Designing a minibinder against Weissella YdaF

This site on YdaF, a protein from Weissella, poses a mixed chemical problem. Small and oily side chains, which need a close fit, lie beside acidic and basic ones, which need polar partners if they are buried. Our 64-residue minibinder has to accommodate both.

Target sequence: MGELKTRLANLTQFESERLVMRHAVETDAADMYELFHDPEVTRWIHVPVPESVAETLEYSIRRYHLADPLGKYVLIEKASGKMIGSIDIRLTEKNASAETGYVLNHDYWGAGYMTEALKAVIRVGFEQLGLHRIESYHAPANAASGRVMQRAGMTYEGRLRDYERLPNGTFVDSNVYSILKTEYDH

Starting binder: PKLILDPSMTVEEIKEETSRFFKANGLPDKQRKLVFDIFPVLDLSSEAGLRVVIELVYKFKARN

Here is the predicted structure of the unmutated complex.
């Protein structure tokens, strides 16, 4: 296991003002079901919509989060203990870089939670993991996601044509934002 | 009142005790249904499976 991957494996939990980012546990199943059962949330992401809490526990938690927890975090609201979203860190070790993606419970939109979580990922990515570059992608029509990346201090790099293939087989563009360690330090 | 579940209970007995706990603590019926929704993928005849049920119920209780 490379040095970057080892540091990420040791990063089991980190925090922001209102959130704890930690690996998922089975008792997150009900909150995670609520998160993904909402069509407003799933509009912009490509995970199957669960039909039950049992399905969420089996496929989203056991077979995805617990099977390979590396870089995968749930967002826990400190005030309630509720799991309200998720955020991940996916390494490209040879480049000292990572991609991050995220989702937030619809009831928690508009209160700065996603920007807060993304800033926390940027902070730990540069300060604890030693990354050089962090990047994220959003559908061009999802302008709110682009504003989150901009508010987190990321720079727009471009629009990638037919970058993502959706589950229904169509291809769509992705906007790319990134931030460099040298930008973070200054 | 405590939620007491043990491996000798039937699924129906577990549902009854969970429902009694929800009513006694004024917990939302929506949350009770979410707890029941995980039962098909738990081993309710084991301490480990029952621990998941108990922990989820108390997570909801703490949340109100």
């Amino acid at each position: 296991m490379g040095e970057l991957k080892t540091r990420l494996a040791n990063l089991t939990q980190f925090e922001s003002e209102r959130l704890v980012m930690r690996h998922a546990v089975e008792t997150d199943a009900a909150d995670m079901y609520e998160l993904f059962h909402d069509p407003e949330v799933t509009r912009w992401i490509h995970v199957p919509v669960p039909e039950s809490v049992a399905e969420t526990l089996e496929y989203s938690i056991r077979r995805y989060h617990l099977a390979d927890p590396l870089g995968k975090y749930v967002l826990i609201e400190k005030a309630s203990g509720k799991m309200i979203g998720s955020i991940d860190i996916r390494l490209t070790e040879k480049n000292a870089s990572a991609e991050t993606g995220y989702v937030l419970n619809h009831d928690y939109w508009g209160a700065g939670y996603m920007t807060e979580a993304l800033k926390a990922v940027i902070r730990v990515g540069f300060e604890q993991l030693g990354l050089h570059r962090i990047e994220s992608y959003h559908a061009p029509a999802n302008a709110a996601s682009g504003r989150v990346m901009q508010r987190a201090g990321m720079t727009y790099e471009g629009r990638l044509r037919d970058y993502e293939r959706l589950p229904n087989g169509t291809f769509v563009d992705s906007n790319v934002y990134s931030i460099l360690k040298t930008e973070y330090d200054h | 009142p405590k939620l007491i579940l043990d491996p000798s209970m039937t699924v129906e007995e577990i549902k009854e005790e969970t429902s009694r706990f929800f009513k006694a603590n004024g917990l939302p019926d929506k949350q009770r249904k979410l707890v029941f929704d995980i039962f098909p993928v738990l081993d309710l005849s084991s301490e480990a499976g029952l621990r998941v049920v108990i922990e989820l119920v108390y997570k909801f209780k703490a949340r109100n």

All structures and binding changes here are computed predictions, not laboratory observations. Each round edits the baseline, meaning the best design so far, and an edit carries forward only where stated.

Round 1. Leu56→Tyr changes a residue in the binder's third helix that grazes the target's Thr27 and Ala30. The result is likely a far poorer binder than the baseline. No reliable bound structure emerges, perhaps because the ring needs more room than this spot offers.

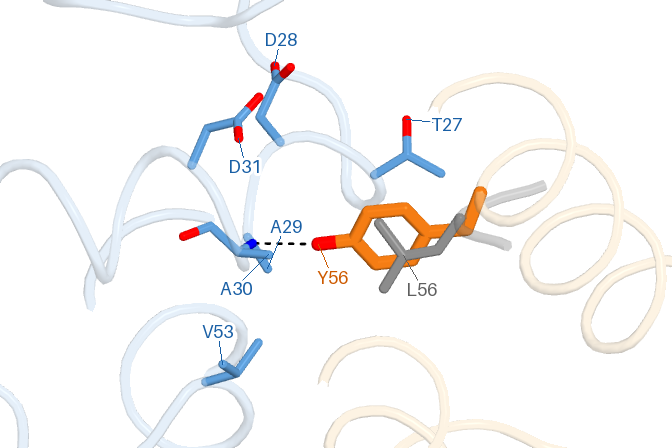
Leu56→Tyr near the target's Thr27 and Ala30, with the old side chain gray, the new one orange and target residues blue. Dashes in these pictures mark polar contacts in a single prediction; the text counts only contacts that most of the models share.

Round 2. Arg63→Val replaces a third-helix arginine that forms a salt bridge with the target's Asp31 and rests against its Lys82, despite their like charges. Once the edit is made, the predicted interaction is badly undermined. The binder has no dependable placement, plausibly because valine lacks arginine's reach and charged tip.

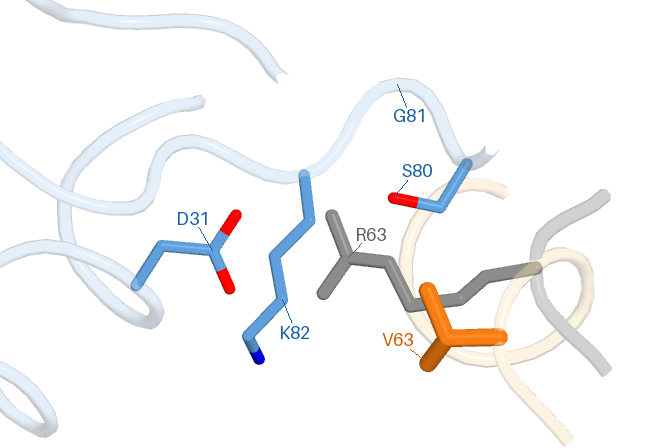
Arg63→Val near the target's Asp31 and Lys82.

Round 3. Arg63→Lys puts a different base opposite the target's Asp31 and Lys82. The computed outcome is a large loss against the baseline, with the binding geometry unresolved. Positive charge alone seems insufficient: arginine's flat guanidinium group can offer a carboxylate paired hydrogen bonds, which lysine cannot match.

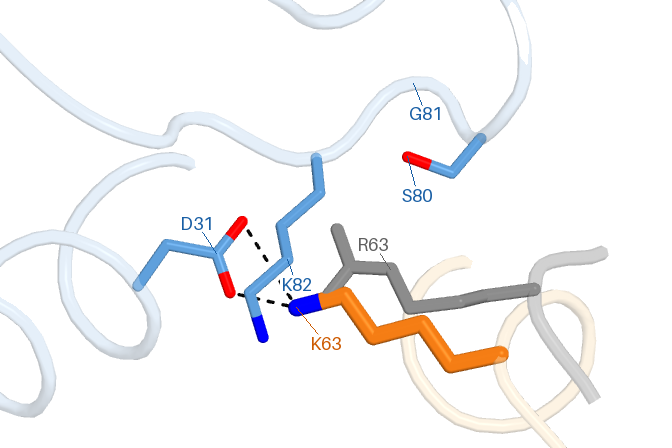
Arg63→Lys beside the target's Asp31 and Lys82.

Round 4. Asp37→Ser edits the binder's second helix, where aspartate lies against the target's Val53. As a result, predicted affinity decreases. The model settles on no clear arrangement, and that nonpolar contact does little to explain why.

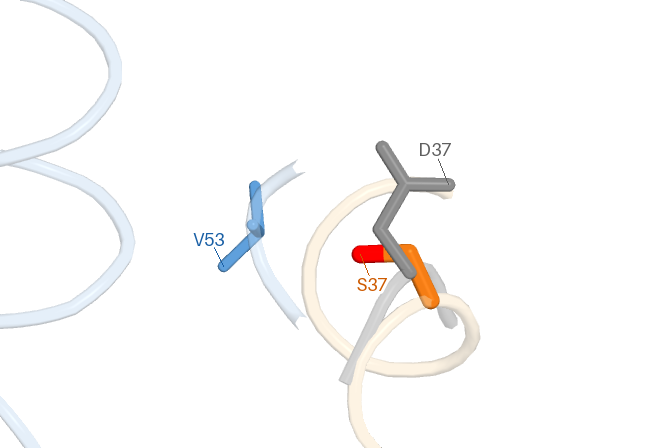
Asp37→Ser beside the target's Val53.

Round 5. Arg63→Leu swaps the binder's partner for the target's Asp31 and Lys82 for a hydrocarbon. The variant is likely to bind far less avidly than the baseline, and its position is uncertain. Taken with valine and lysine, this suggests a need for arginine's particular length and hydrogen bonding.

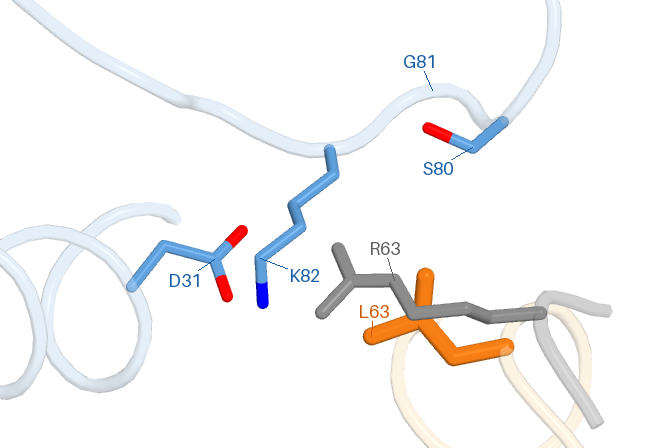
Arg63→Leu near the target's Asp31 and Lys82.

Round 6. Ile38→Phe alters a second-helix residue nestled against the target's Val53 and Leu57. The variant is modelled as a much worse binder than the baseline, without a trustworthy complex. Phenylalanine suits an oily patch chemically, so its broad, rigid shape may be the obstacle.

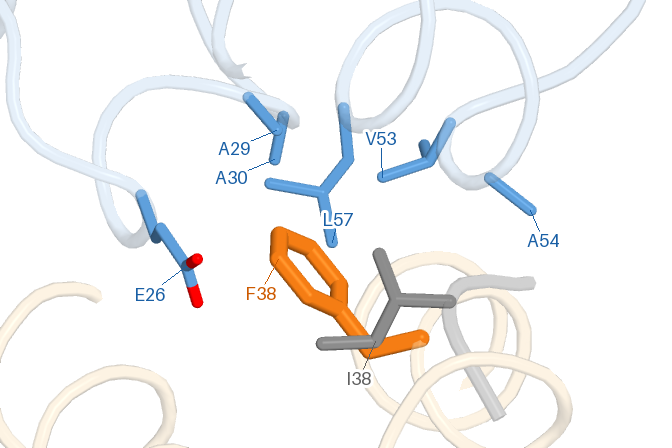
Ile38→Phe beside the target's Val53 and Leu57.

Round 7. Lys59→His changes a third-helix lysine that forms salt bridges with the target's Asp28 and Asp31, hydrogen-bonds to its Thr27 backbone and sits near its positive Arg22. This is likely a poorer binder than the baseline, and no firm pose appears. Histidine, shorter and mostly neutral, probably serves the aspartates less well.

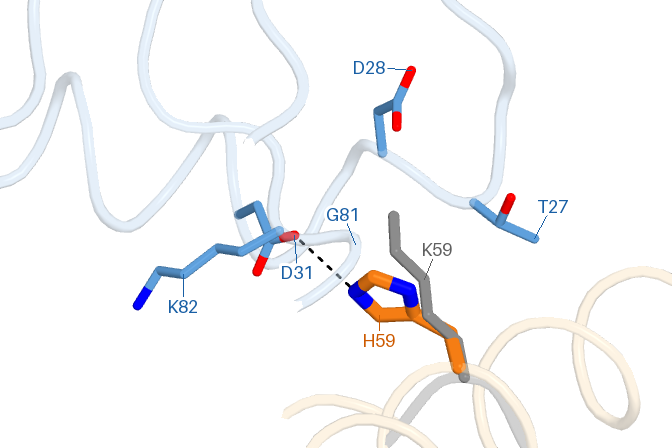
Lys59→His near the target's Thr27, Asp28 and Asp31.

Round 8. Val41→Leu lengthens a binder loop residue that touches the target's Ala54 and Leu57 and makes a backbone hydrogen bond to its Arg62. The predicted interaction is severely weakened, leaving the docking in doubt. The extra carbon and shifted branch may push the loop out of place.

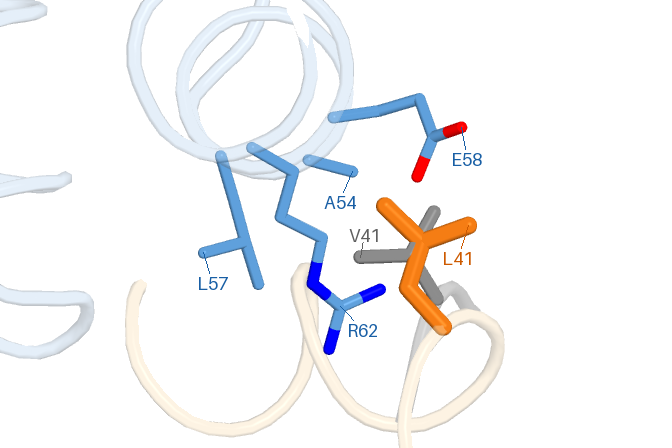
Val41→Leu among the target's Ala54, Leu57 and Arg62.

Round 9. Asp37→Met puts a long, nonpolar side chain where the binder's aspartate meets the target's Val53. The computed outcome is a heavy loss, with no convincing bound model. An oily neighbour apparently does not guarantee that an oily residue fits.

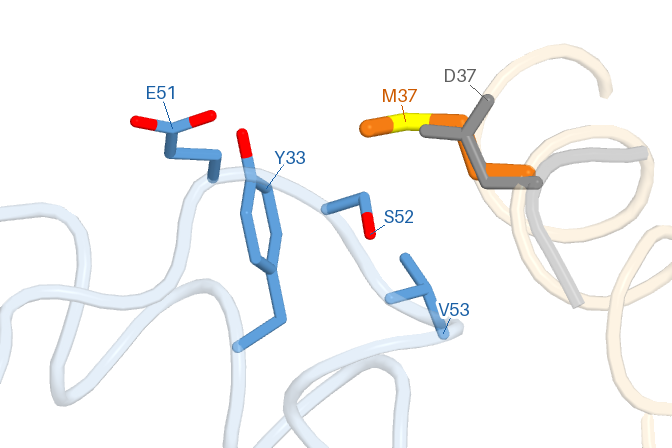
Asp37→Met near the target's Ser52 and Val53.

Round 10. Lys59→Arg exchanges bases at the binder position that engages the target's Thr27, Asp28 and Asp31. Predicted affinity increases, and the edit joins the baseline. Arginine keeps the Asp28 salt bridge and the Thr27 backbone bond, still near Arg22, though the Asp31 bridge drops out in this model. It adds packing and further hydrogen bonding with Thr27, plus a bond to the target's Gly81 backbone. That wider polar network probably explains the gain.

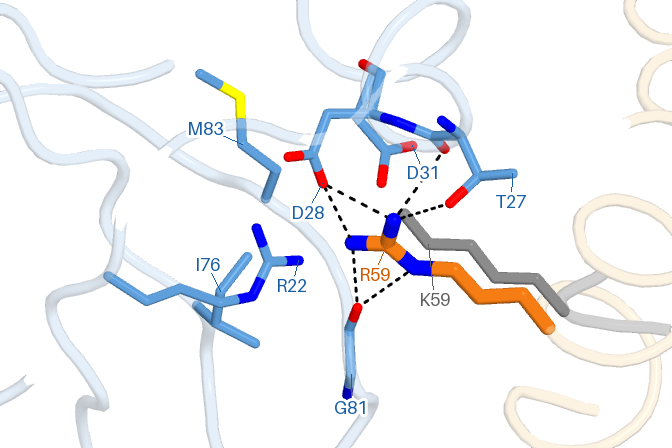
Lys59→Arg among the target's Arg22, Thr27, Asp28, Asp31 and Gly81.

Round 11. Ile38→Met changes a binder residue that, in the current baseline, leans only on the target's Leu57. The variant is likely to bind far more avidly, and becomes the baseline. Methionine spans the target's Val53 and Leu57, while the binder's Asp37 gains contact with the target's Ser52, and its Leu56 with the target's Ala30. A slim, flexible chain may settle where phenylalanine could not, seating the whole binder better.

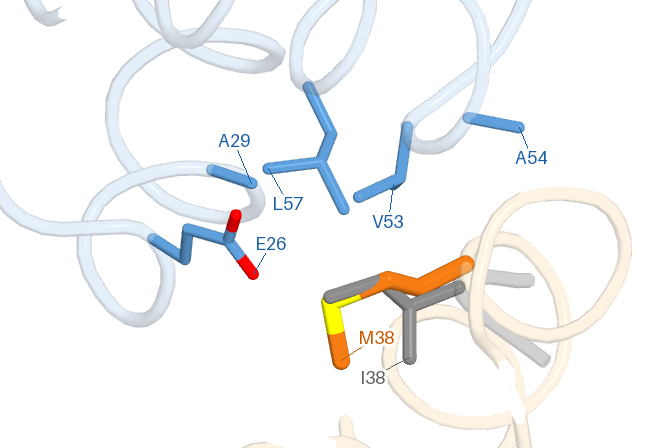
Ile38→Met beside the target's Val53 and Leu57.

Round 12. Arg20→Lys edits the binder's first helix, at a position with no persistent target contact. The variant is predicted to be about as good a binder as the baseline, which stays unchanged. Lysine makes no lasting contact either, consistent with a conservative swap outside the interface.

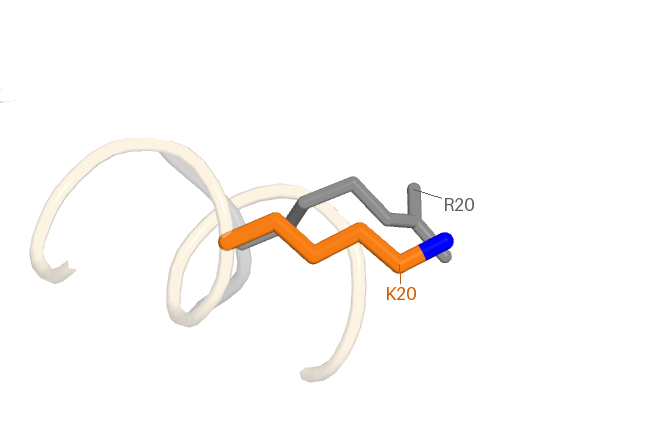
Arg20→Lys, with no target residue close enough to draw.

Round 13. Asp37→Pro replaces a binder residue that now touches the target's Ser52 and Val53, hydrogen-bonds to the Val53 backbone and makes a backbone-to-backbone bond with Ala54. This is likely a much poorer binder, with no well-defined complex. Proline cannot mimic aspartate's polar side chain and may also distort the helix.

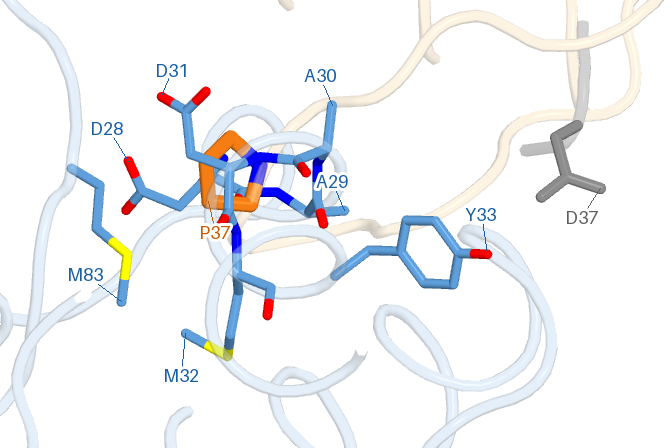
Asp37→Pro laid onto the earlier design's pose, with the target's Asp28 through Tyr33 and Met83.

Round 14. Leu42→Arg introduces a charge into the binder's loop, where leucine rests on the target's Leu57. The modelled interaction is sharply undermined, and the binder cannot be placed with confidence. Trading an oily contact for a positive charge near the target's Arg62 is a plausible cause.

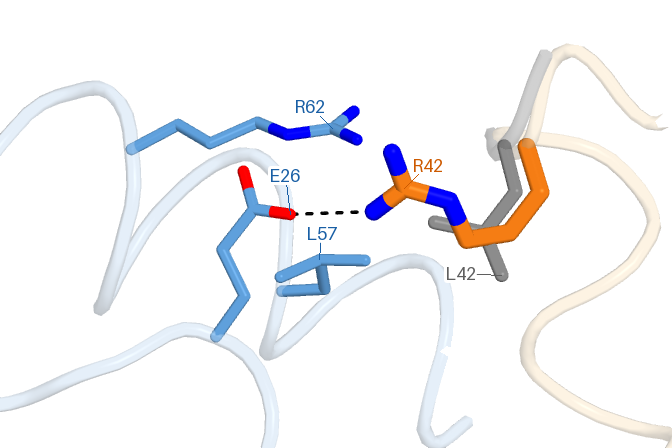
Leu42→Arg near the target's Glu26, Leu57 and Arg62.

Round 15. Asp37→Asn neutralizes the binder's contact with the target's Ser52, Val53 and Ala54 while keeping its shape. The predicted outcome is a large loss. Asparagine retains Val53 packing and the Ala54 bond, but loses Ser52 and the hydrogen bond to Val53. The binder's Leu34, Met38 and Leu56 also part from the target's Val53, Leu57 and Ala30, respectively. The carboxylate, a strong acceptor for backbone NH groups, may anchor this region.

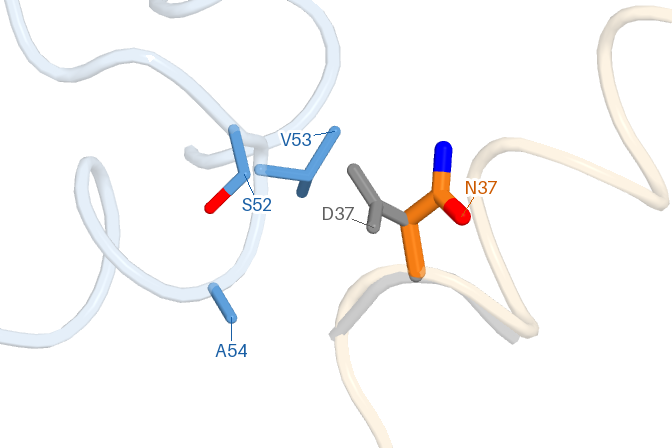
Asp37→Asn beside the target's Ser52, Val53 and Ala54.

Round 16. Phe60→Met removes a ring from the binder's third helix that only brushes the target's Ala30 and Asp31. Computed affinity drops steeply. Methionine still skims Ala30, but the binder's Asp37 loses its bond to the target's Ala54, and its Met38 leaves the target's Leu57. The ring may brace the binder's own shape, since its direct contacts explain little.

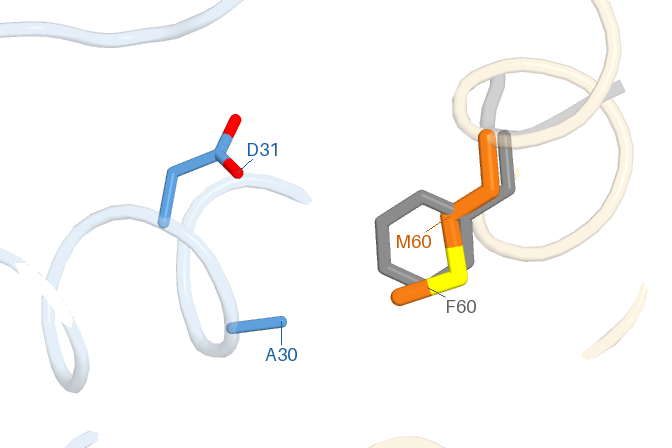
Phe60→Met near the target's Ala30 and Asp31.

Round 17. Val52→Phe enlarges a residue in the binder's third helix that sits against the target's Glu26. The variant is likely to bind much less avidly than the baseline, and yields no credible pose. Crowding is a reasonable guess.

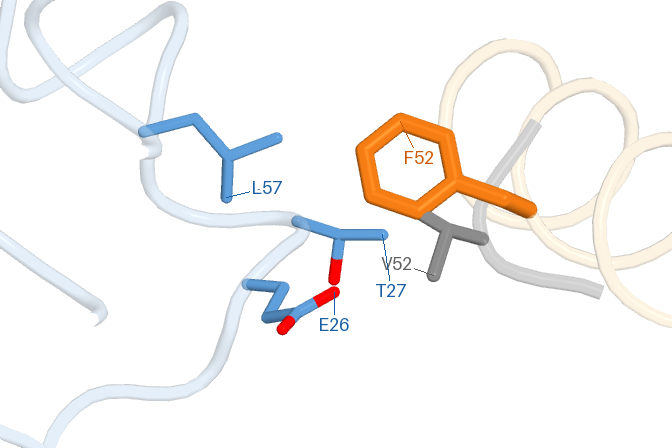
Val52→Phe near the target's Glu26, Thr27 and Leu57.

Round 18. Asp37→Ala trims the binder's side chain facing the target's Ser52, Val53 and Ala54. The variant is predicted to be a worse binder than the baseline. Alanine keeps only Val53 packing, while the binder's Leu34 loses the target's Tyr33 and Val53, and its Met38 loses Leu57. Every replacement tried here lacks the carboxylate, which supports an anchoring role, though it does not explain why serine and alanine cost less than asparagine.

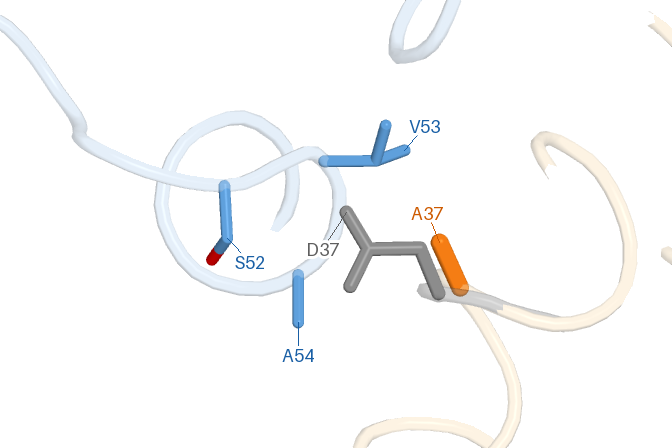
Asp37→Ala beside the target's Ser52, Val53 and Ala54.

The best design overall carries Lys59→Arg and Ile38→Met. It is predicted to bind far better than the starting design, with a confidently modelled interface in which its Arg59 bridges to both Asp28 and Asp31 of the target.

Final binder: PKLILDPSMTVEEIKEETSRFFKANGLPDKQRKLVFDMFPVLDLSSEAGLRVVIELVYRFKARN

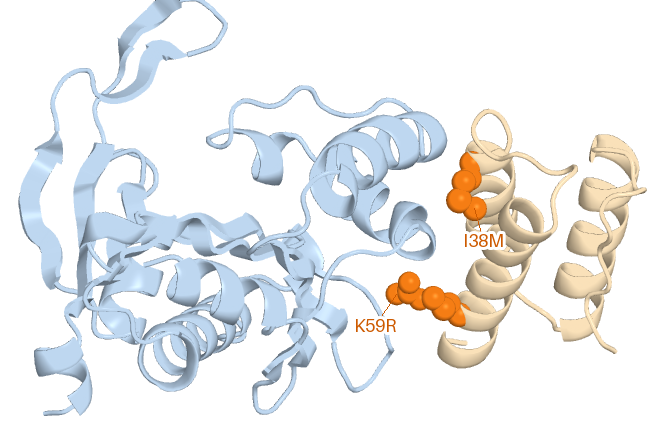
The final complex, with the target pale blue, the binder pale orange and side chains that differ from the start as orange spheres.

So what does this target want? The predictions favor well-fitted nonpolar side chains over its Ala30, Tyr33, Val53, Ala54 and Leu57, supplied by the binder's Leu34, flexible Met38, compact Val41, Leu42 and Leu56. They favor arginine at binder positions 59 and 63, facing the target's Asp28 and Asp31, and aspartate at 37, against the backbone of its Val53 and Ala54. Binder Val52 is best left small beside the target's Glu26, and Phe60 left aromatic despite its faint contact.

The predictions argue against aromatic rings at binder positions 38, 52 and 56, a longer residue at 41, positive charge at 42 and histidine at 59. Even similar-looking swaps, such as lysine at 63 or asparagine at 37, are expected to cost a great deal.